# A nanobody against a Bacteroidales DUF2693 protein

The starting design was a 117-residue nanobody modelled against a DUF2693 domain-containing protein from Bacteroidales, where it lay across several strands and a neighbouring stretch of helix and loop. All structures and binding effects described here were computed, and none was measured.

Target sequence: MTKIKKEHSFQRVRLMKQAAAIRQNNGMNRHDALVTAHRIGALIRQMHHGSVRFRYTKQDGSVRHAIGTLTGYEHCFHQPYIPRPENTFVVYYDIEAKGWRTFHAENFLDIDVEDEPEKTRTE

Starting nanobody: QVQLQESGGGLVQPGGSLRLSCAASGSTISNNWVGWYRQAPGKQREPVAISLDDDNSQYAEPVKGRFTISRDNAQNKVYLQMNSLKPEDTAVYYCWLLDLRSGDLSWGQGTQVTVSS

This is the structural model for those sequences.
Amino acid sequence: MTKIKKEHSFQRVRLMKQAAAIRQNNGMNRHDALVTAHRIGALIRQMHHGSVRFRYTKQDGSVRHAIGTLTGYEHCFHQPYIPRPENTFVVYYDIEAKGWRTFHAENFLDIDVEDEPEKTRTE
Amino acid sequence: QVQLQESGGGLVQPGGSLRLSCAASGSTISNNWVGWYRQAPGKQREPVAISLDDDNSQYAEPVKGRFTISRDNAQNKVYLQMNSLKPEDTAVYYCWLLDLRSGDLSWGQGTQVTVSS
Repeated sequence: MTKIKKEHSFQRVRLMKQAAAIRQNNGMNRHDALVTAHRIGALIRQMHHGSVRFRYTKQDGSVRHAIGTLTGYEHCFHQPYIPRPENTFVVYYDIEAKGWRTFHAENFLDIDVEDEPEKTRTE
Repeated sequence: QVQLQESGGGLVQPGGSLRLSCAASGSTISNNWVGWYRQAPGKQREPVAISLDDDNSQYAEPVKGRFTISRDNAQNKVYLQMNSLKPEDTAVYYCWLLDLRSGDLSWGQGTQVTVSS
């Protein structure tokens, strides 16, 4: 009850701050900025639970397909990484690059949809 | 281009102390993530300590309470104070910096720490 109300309030504040940051950086309309911020919130929540496939636009205009996670941070340091609401960037551990990467929030596209089951081992 | 130069490694007896230093150029440590990784012979590179900002640092469990990461923003340096050293701390220690604006991750060349009697 009280926890649920607090969590919704914090998520709403985070969403609004990030959407505002996106609009300041590139002039995106309010609706698109809110959608992008919502998608980033979903990405961050999912990365705390495992690896996530997603896409964003790099500075050169090309699309990066990434597999990212935040679980390694919590495993090593015994507390989750909590991004600040006003961040204009998203930090993730890139599993294929074996290192940390960031992208600018306004360049986020979306989480990849799994239309087919993941590769299964036939052993 | 971002360059990181480690120093301060060496040979030390168990129970001793060392202070590693990392000088950064081409980027500032202010407002960026910085940290230390290590790689022992025959093992994978593993995190040691991370500094997210001036007020938020985290440590891997094997070094917690013994190692301290710190920053000198004015000199653009990162330090790792290593106390109560054990033979299992023997490794090459790497400084790294994640430039939050560019998204670039940079590594130093590493400095050897050997804890042996």

Numbering runs sequentially along each chain and follows no antibody scheme. The binder's CDR3 covered the strands, touching target F89, G99 through T102, and H104. W33 in CDR1 reached from the strands to target Y81 in the loop. CDR2 and nearby framework residues met the helix and loop, with binder I50 against target Y73 and F77, and binder D53 in a salt bridge with target R84. Each step made one substitution in the parent sequence, meaning the best design up to that point.

## The strand surface and target Y81

Step 1 made W33I in CDR1, where the tryptophan had rested against target Y81, V91 and W100. Predicted binding was greatly reduced. The variant could not be placed reliably on the target, so its contacts were unknown. Isoleucine is hydrophobic too, but it probably lacked the broad, flat surface needed to reach both loop and strands.

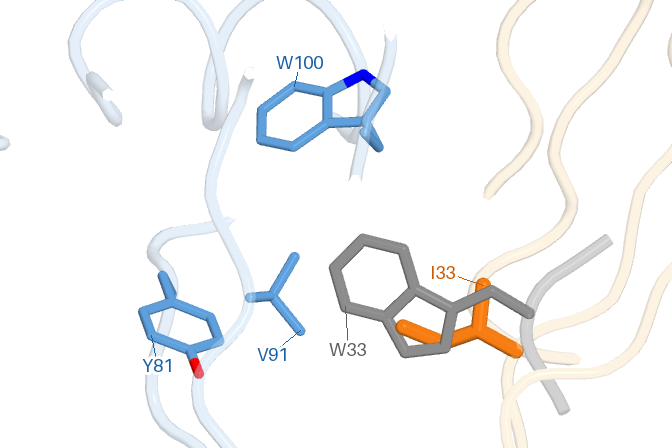
W33I is shown with the old side chain in gray, the new one in orange, and target Y81, V91 and W100 in blue. Throughout, dashed lines are the polar contacts of just the one model drawn; some don't hold up in repeat predictions, and the text doesn't count them.

Step 2 introduced G103D in CDR3, at a glycine that had only grazed target R101 and T102. The variant scored far below the parent sequence and gave no dependable model of the complex. In this sequence context, the loop may have been unable to accommodate a negatively charged side chain.

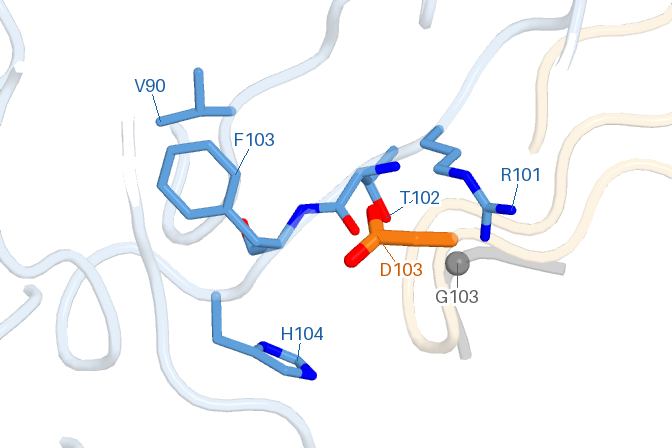
G103D is overlaid on the parent's pose beside target V90, R101, T102, F103 and H104.

In step 3, L100I altered the CDR3 leucine that lay against target F89. It was predicted to destabilize the complex severely, and the binding position became uncertain. The two side chains are the same size, which suggested that shape mattered: isoleucine branches closer to the backbone and may have fitted the aromatic ring less well.

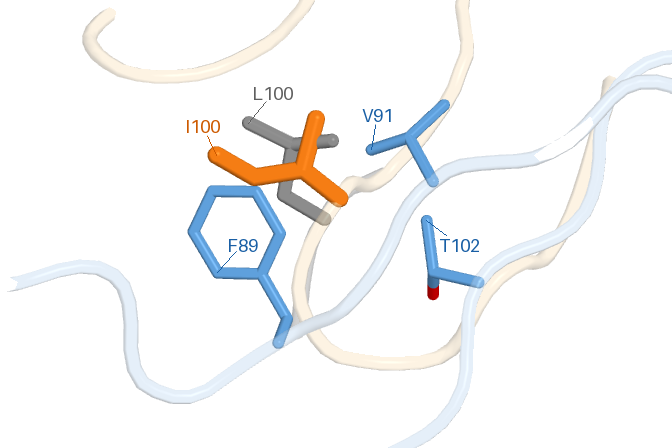
L100I is superimposed on the parent's pose with target F89, V91 and T102.

Step 4 tested L52A in CDR2, where the leucine had contacted target Y81. This nanobody was predicted to bind much more weakly. No trustworthy arrangement emerged, but alanine was probably too short to cover the tyrosine ring.

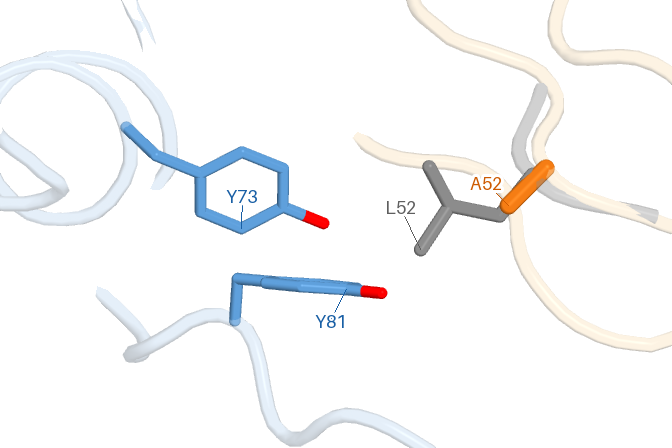
L52A is laid onto the parent's pose near target Y73 and Y81.

Step 5 made L105E, replacing a CDR3 leucine that sat on target G99. Predicted binding fell sharply, leaving no clear interface to inspect. A glycine leaves the strand backbone exposed, and a carboxylate may have been a poor cover for it because charged groups are costly to remove from water.

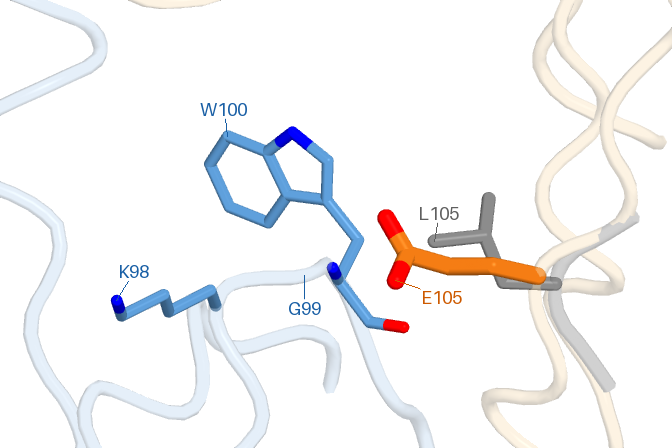
L105E is overlaid on the parent's pose with target K98, G99 and W100.

In step 6, R101V changed the binder's CDR3 arginine, whose backbone had hydrogen-bonded to target H104. It scored far below the parent sequence, with no reliable placement. Valine can in principle make the same backbone bond, so that contact alone did not explain the loss.

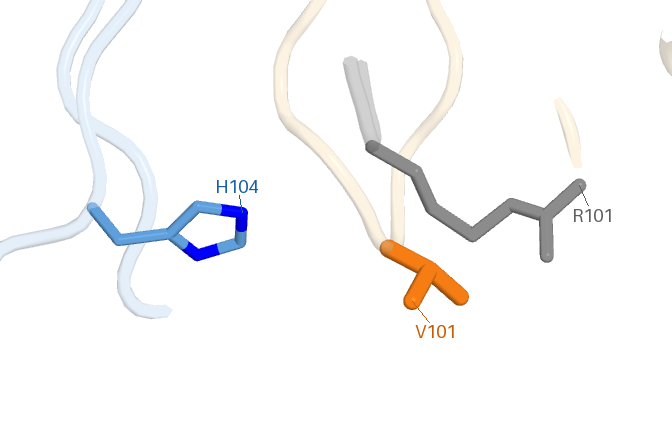
Binder substitution R101V is shown beside target H104.

Step 7 introduced L98F at a CDR3 leucine lying along target W100, R101 and T102. The substitution was predicted to destabilize the complex greatly. Its contacts could not be established, though a rigid ring may have been too bulky for the space against the strand.

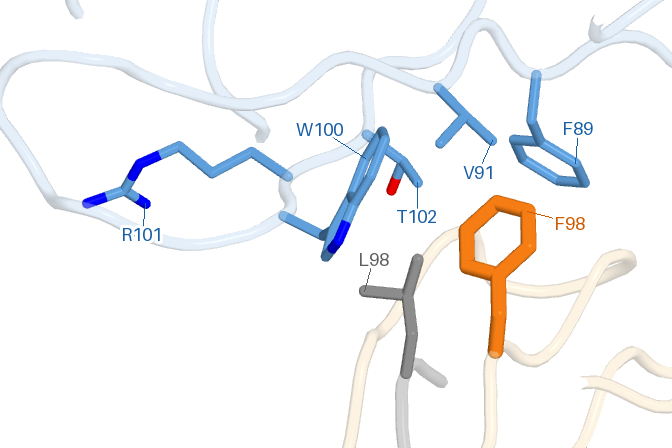
L98F is shown among target F89, V91, W100, R101 and T102.

Step 8 made R101Q, again at the binder arginine with the backbone bond to target H104. Predicted binding was much reduced, and the geometry was unresolved. Since polar glutamine fared as poorly as nonpolar valine, arginine's length or charge may have mattered in a way the starting contacts did not reveal.

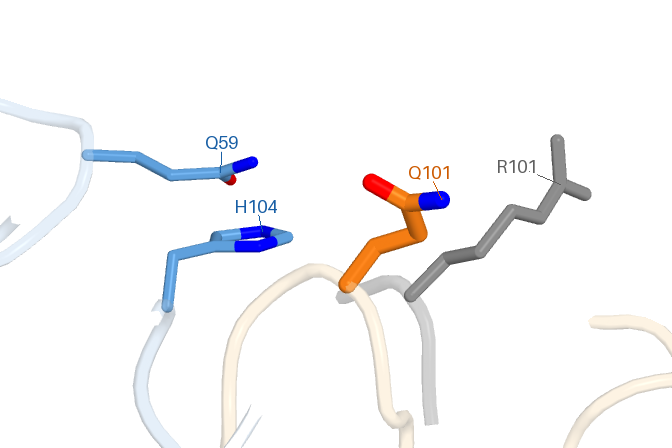
Binder substitution R101Q appears with target Q59 and H104.

In step 9, L105I replaced the binder leucine over target G99 with its isomer. The variant was predicted to bind far more weakly and had no convincing position on the target. Charge could not account for both this result and that of L105E, so leucine's particular shape, or its effect on the loop, was the likelier common factor.

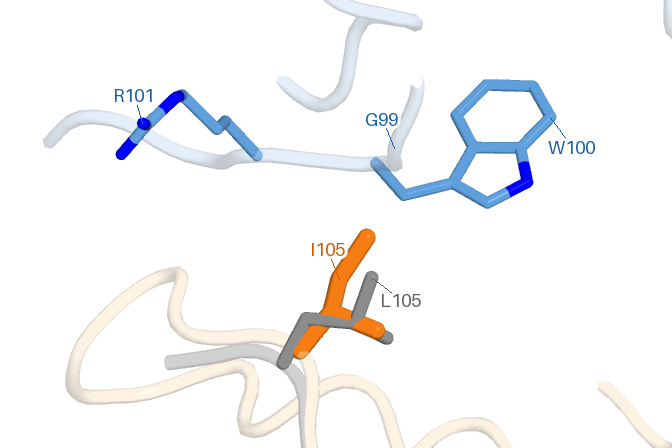
L105I is superimposed on the parent's pose beside target G99, W100 and R101.

Step 10 tested L98M at the binder leucine touching target W100, R101 and T102. It scored far below the parent sequence, and the model was too uncertain to supply contacts. With flexible methionine and rigid phenylalanine both disfavored, this site appeared to prefer a compact, branched side chain.

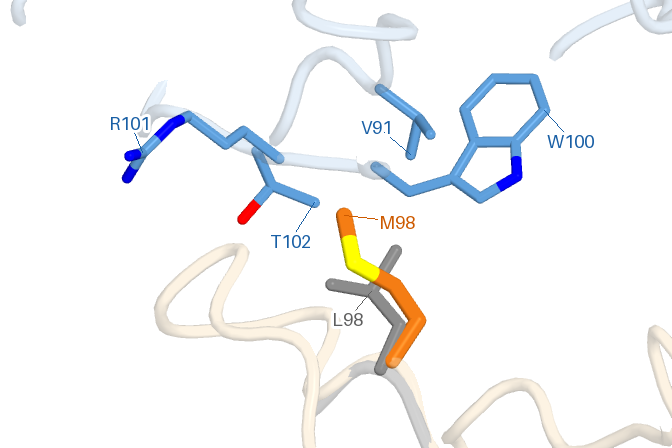
L98M is laid onto the parent's pose with target V91, W100, R101 and T102.

Step 11 made L52M at the CDR2 contact with target Y81. Predicted binding dropped steeply, and no credible complex was obtained. Taken with L52A, this suggested that the tyrosine suited leucine's forked end better than a shorter or an unbranched side chain. The starting design remained the parent sequence.

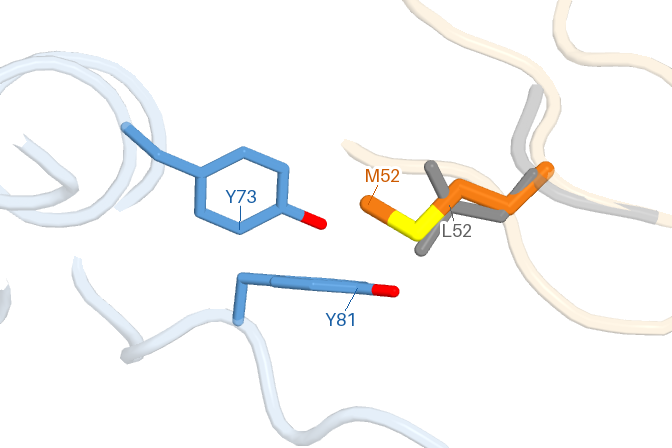
L52M is overlaid on the parent's pose near target Y73 and Y81.

## The helix at target C76 and F77

Step 12 introduced Y59R in CDR2, where the tyrosine had made only glancing contact with target C76 and F77. Predicted binding was improved, and the variant became the parent sequence. The arginine brushed the same residues just as lightly, so the contacts did not explain the gain. A change in charge or solvation at the rim of the interface was one possibility.

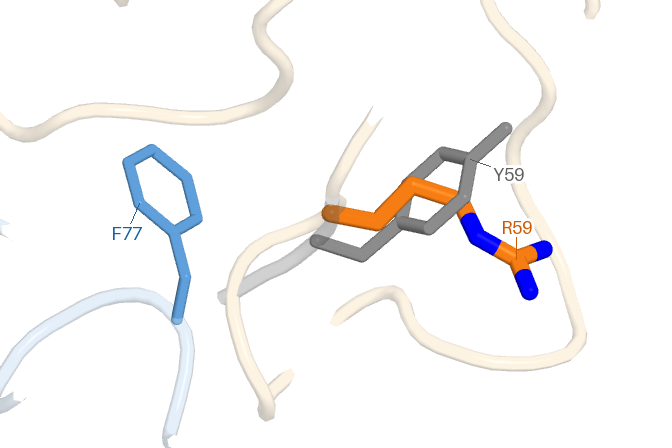
Y59R is shown next to target F77.

## The strands around target W100 and T102

Step 13 made G103D in the parent sequence carrying Y59R, where the glycine still lay at the margin of target R101 and T102. The variant scored far below that parent and could not be positioned with confidence. Whatever had disfavored aspartate in step 2 apparently persisted after the CDR2 substitution.

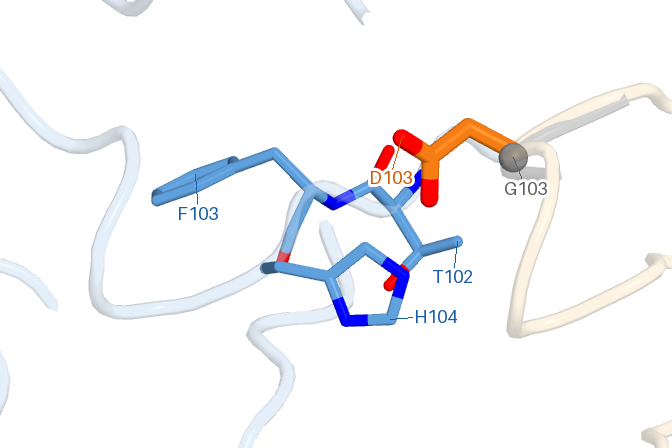
G103D is superimposed on the Y59R parent's pose with target T102, F103 and H104.

In step 14, S102T changed a CDR3 serine that had lightly touched target Q59. It was predicted to destabilize the complex strongly, and no reliable structure resulted. So faint a contact offered little explanation, although threonine's extra methyl group might have restricted the turn of the loop.

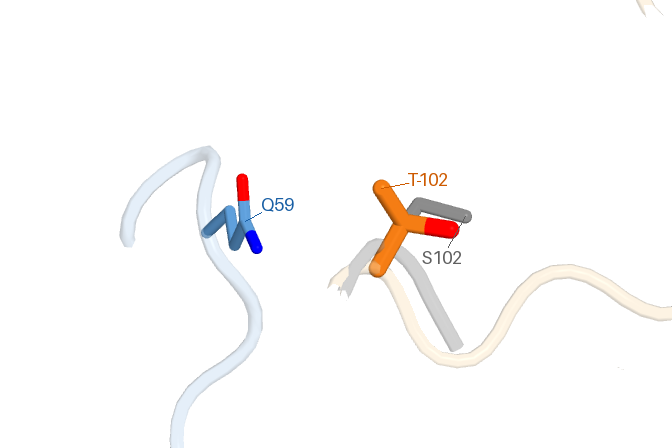
Binder substitution S102T appears beside target Q59.

Step 15 tested W33L at the CDR1 tryptophan spanning target Y81, V91 and W100. The nanobody was predicted to bind much more weakly, with its orientation left uncertain. Leucine thus behaved like isoleucine, supporting the inference that this patch needed a large aromatic surface.

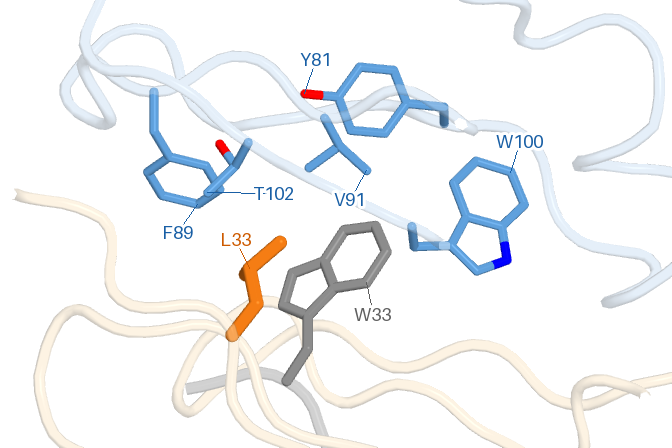
W33L is shown among target Y81, F89, V91, W100 and T102.

Step 16 made D99R, reversing the charge of a CDR3 residue that had only skimmed target T102. The variant scored above the parent sequence, and D99R was carried forward with Y59R. The arginine itself still had little contact with target T102, but its neighbours engaged that residue: binder L98 regained packing seen in the starting design, and the backbones of binder L100 and G103 formed hydrogen bonds to it. The benefit therefore seemed indirect, perhaps from CDR3 settling more closely along the strand.

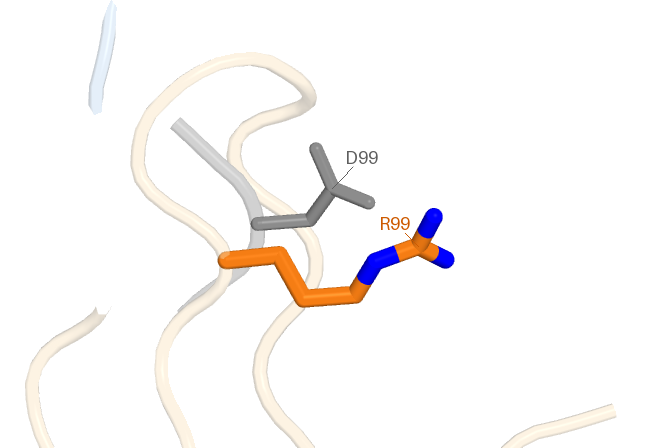
D99R is shown alone, with no target residue near enough to be drawn.

Step 17 made G103D in the parent sequence carrying Y59R and D99R, where the glycine's backbone hydrogen-bonded to target T102. The substitution was predicted to stabilize the complex and was kept. The aspartate formed a salt bridge with target R64, packed against target R101 and T102, and hydrogen-bonded to the backbone of target T102. Only D99R distinguished this variant from that of step 13. It may have positioned the loop so that the carboxylate could reach its partners, or removed repulsion from the aspartate previously at binder position 99.

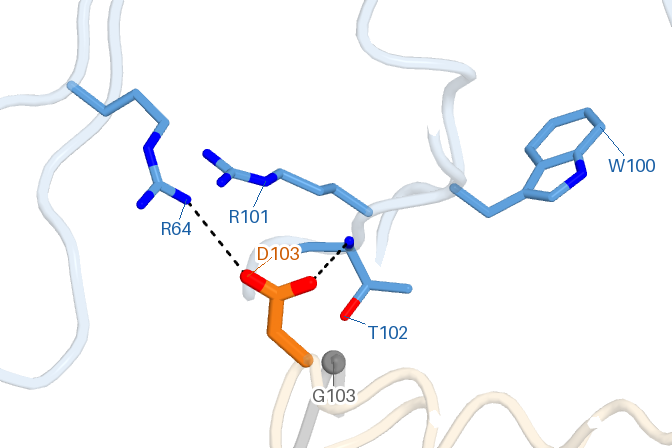
G103D is shown with target R64, W100, R101 and T102.

## The whole interface

The best design carried Y59R, D99R and G103D, and was predicted to bind far more tightly than the starting nanobody.

Final nanobody: QVQLQESGGGLVQPGGSLRLSCAASGSTISNNWVGWYRQAPGKQREPVAISLDDDNSQRAEPVKGRFTISRDNAQNKVYLQMNSLKPEDTAVYYCWLLRLRSDDLSWGQGTQVTVSS

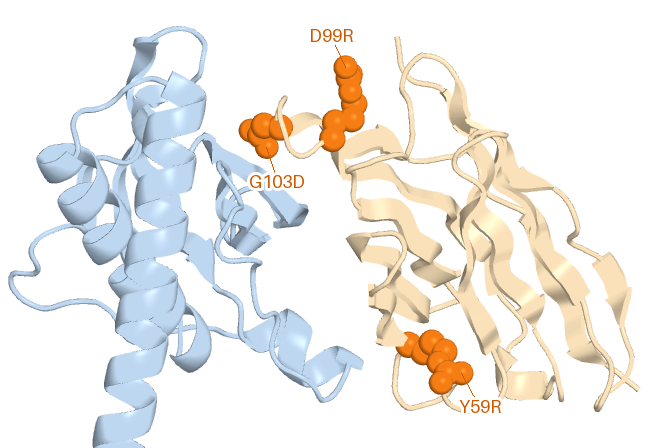
The final complex is shown with the target in pale blue, the binder in pale orange, and the side chains that differ from the start as orange spheres.

The final interface was modelled with confidence. At the helix and loop, binder P47, I50 and Q58 gathered around target F77. Binder Q58 and E61 hydrogen-bonded to target Q79 and H78, respectively, and binder D53 kept its salt bridge with target R84. None of these binder positions was varied. In CDR3, R101 hydrogen-bonded to target T88 and, through its backbone, to target Q59 and H104.

For this target, the predictions favored closely fitted hydrophobic side chains: tryptophan at binder position 33 across target Y81, V91 and W100, and leucines at 52 against target Y81, at 98 against target W100 and T102, and at 100 against target F89. They also favored arginine at binder positions 59, 99 and 101, a CDR3 backbone bonded to target T102, and aspartate at 103 to pair with target R64.

The predictions argued against shrinking binder W33, reshaping those leucines, or assuming that swaps such as S102T and L105I were harmless, even though binder L105 was no longer a main contact in the final model. They also argued against placing aspartate at binder position 103 without arginine at 99.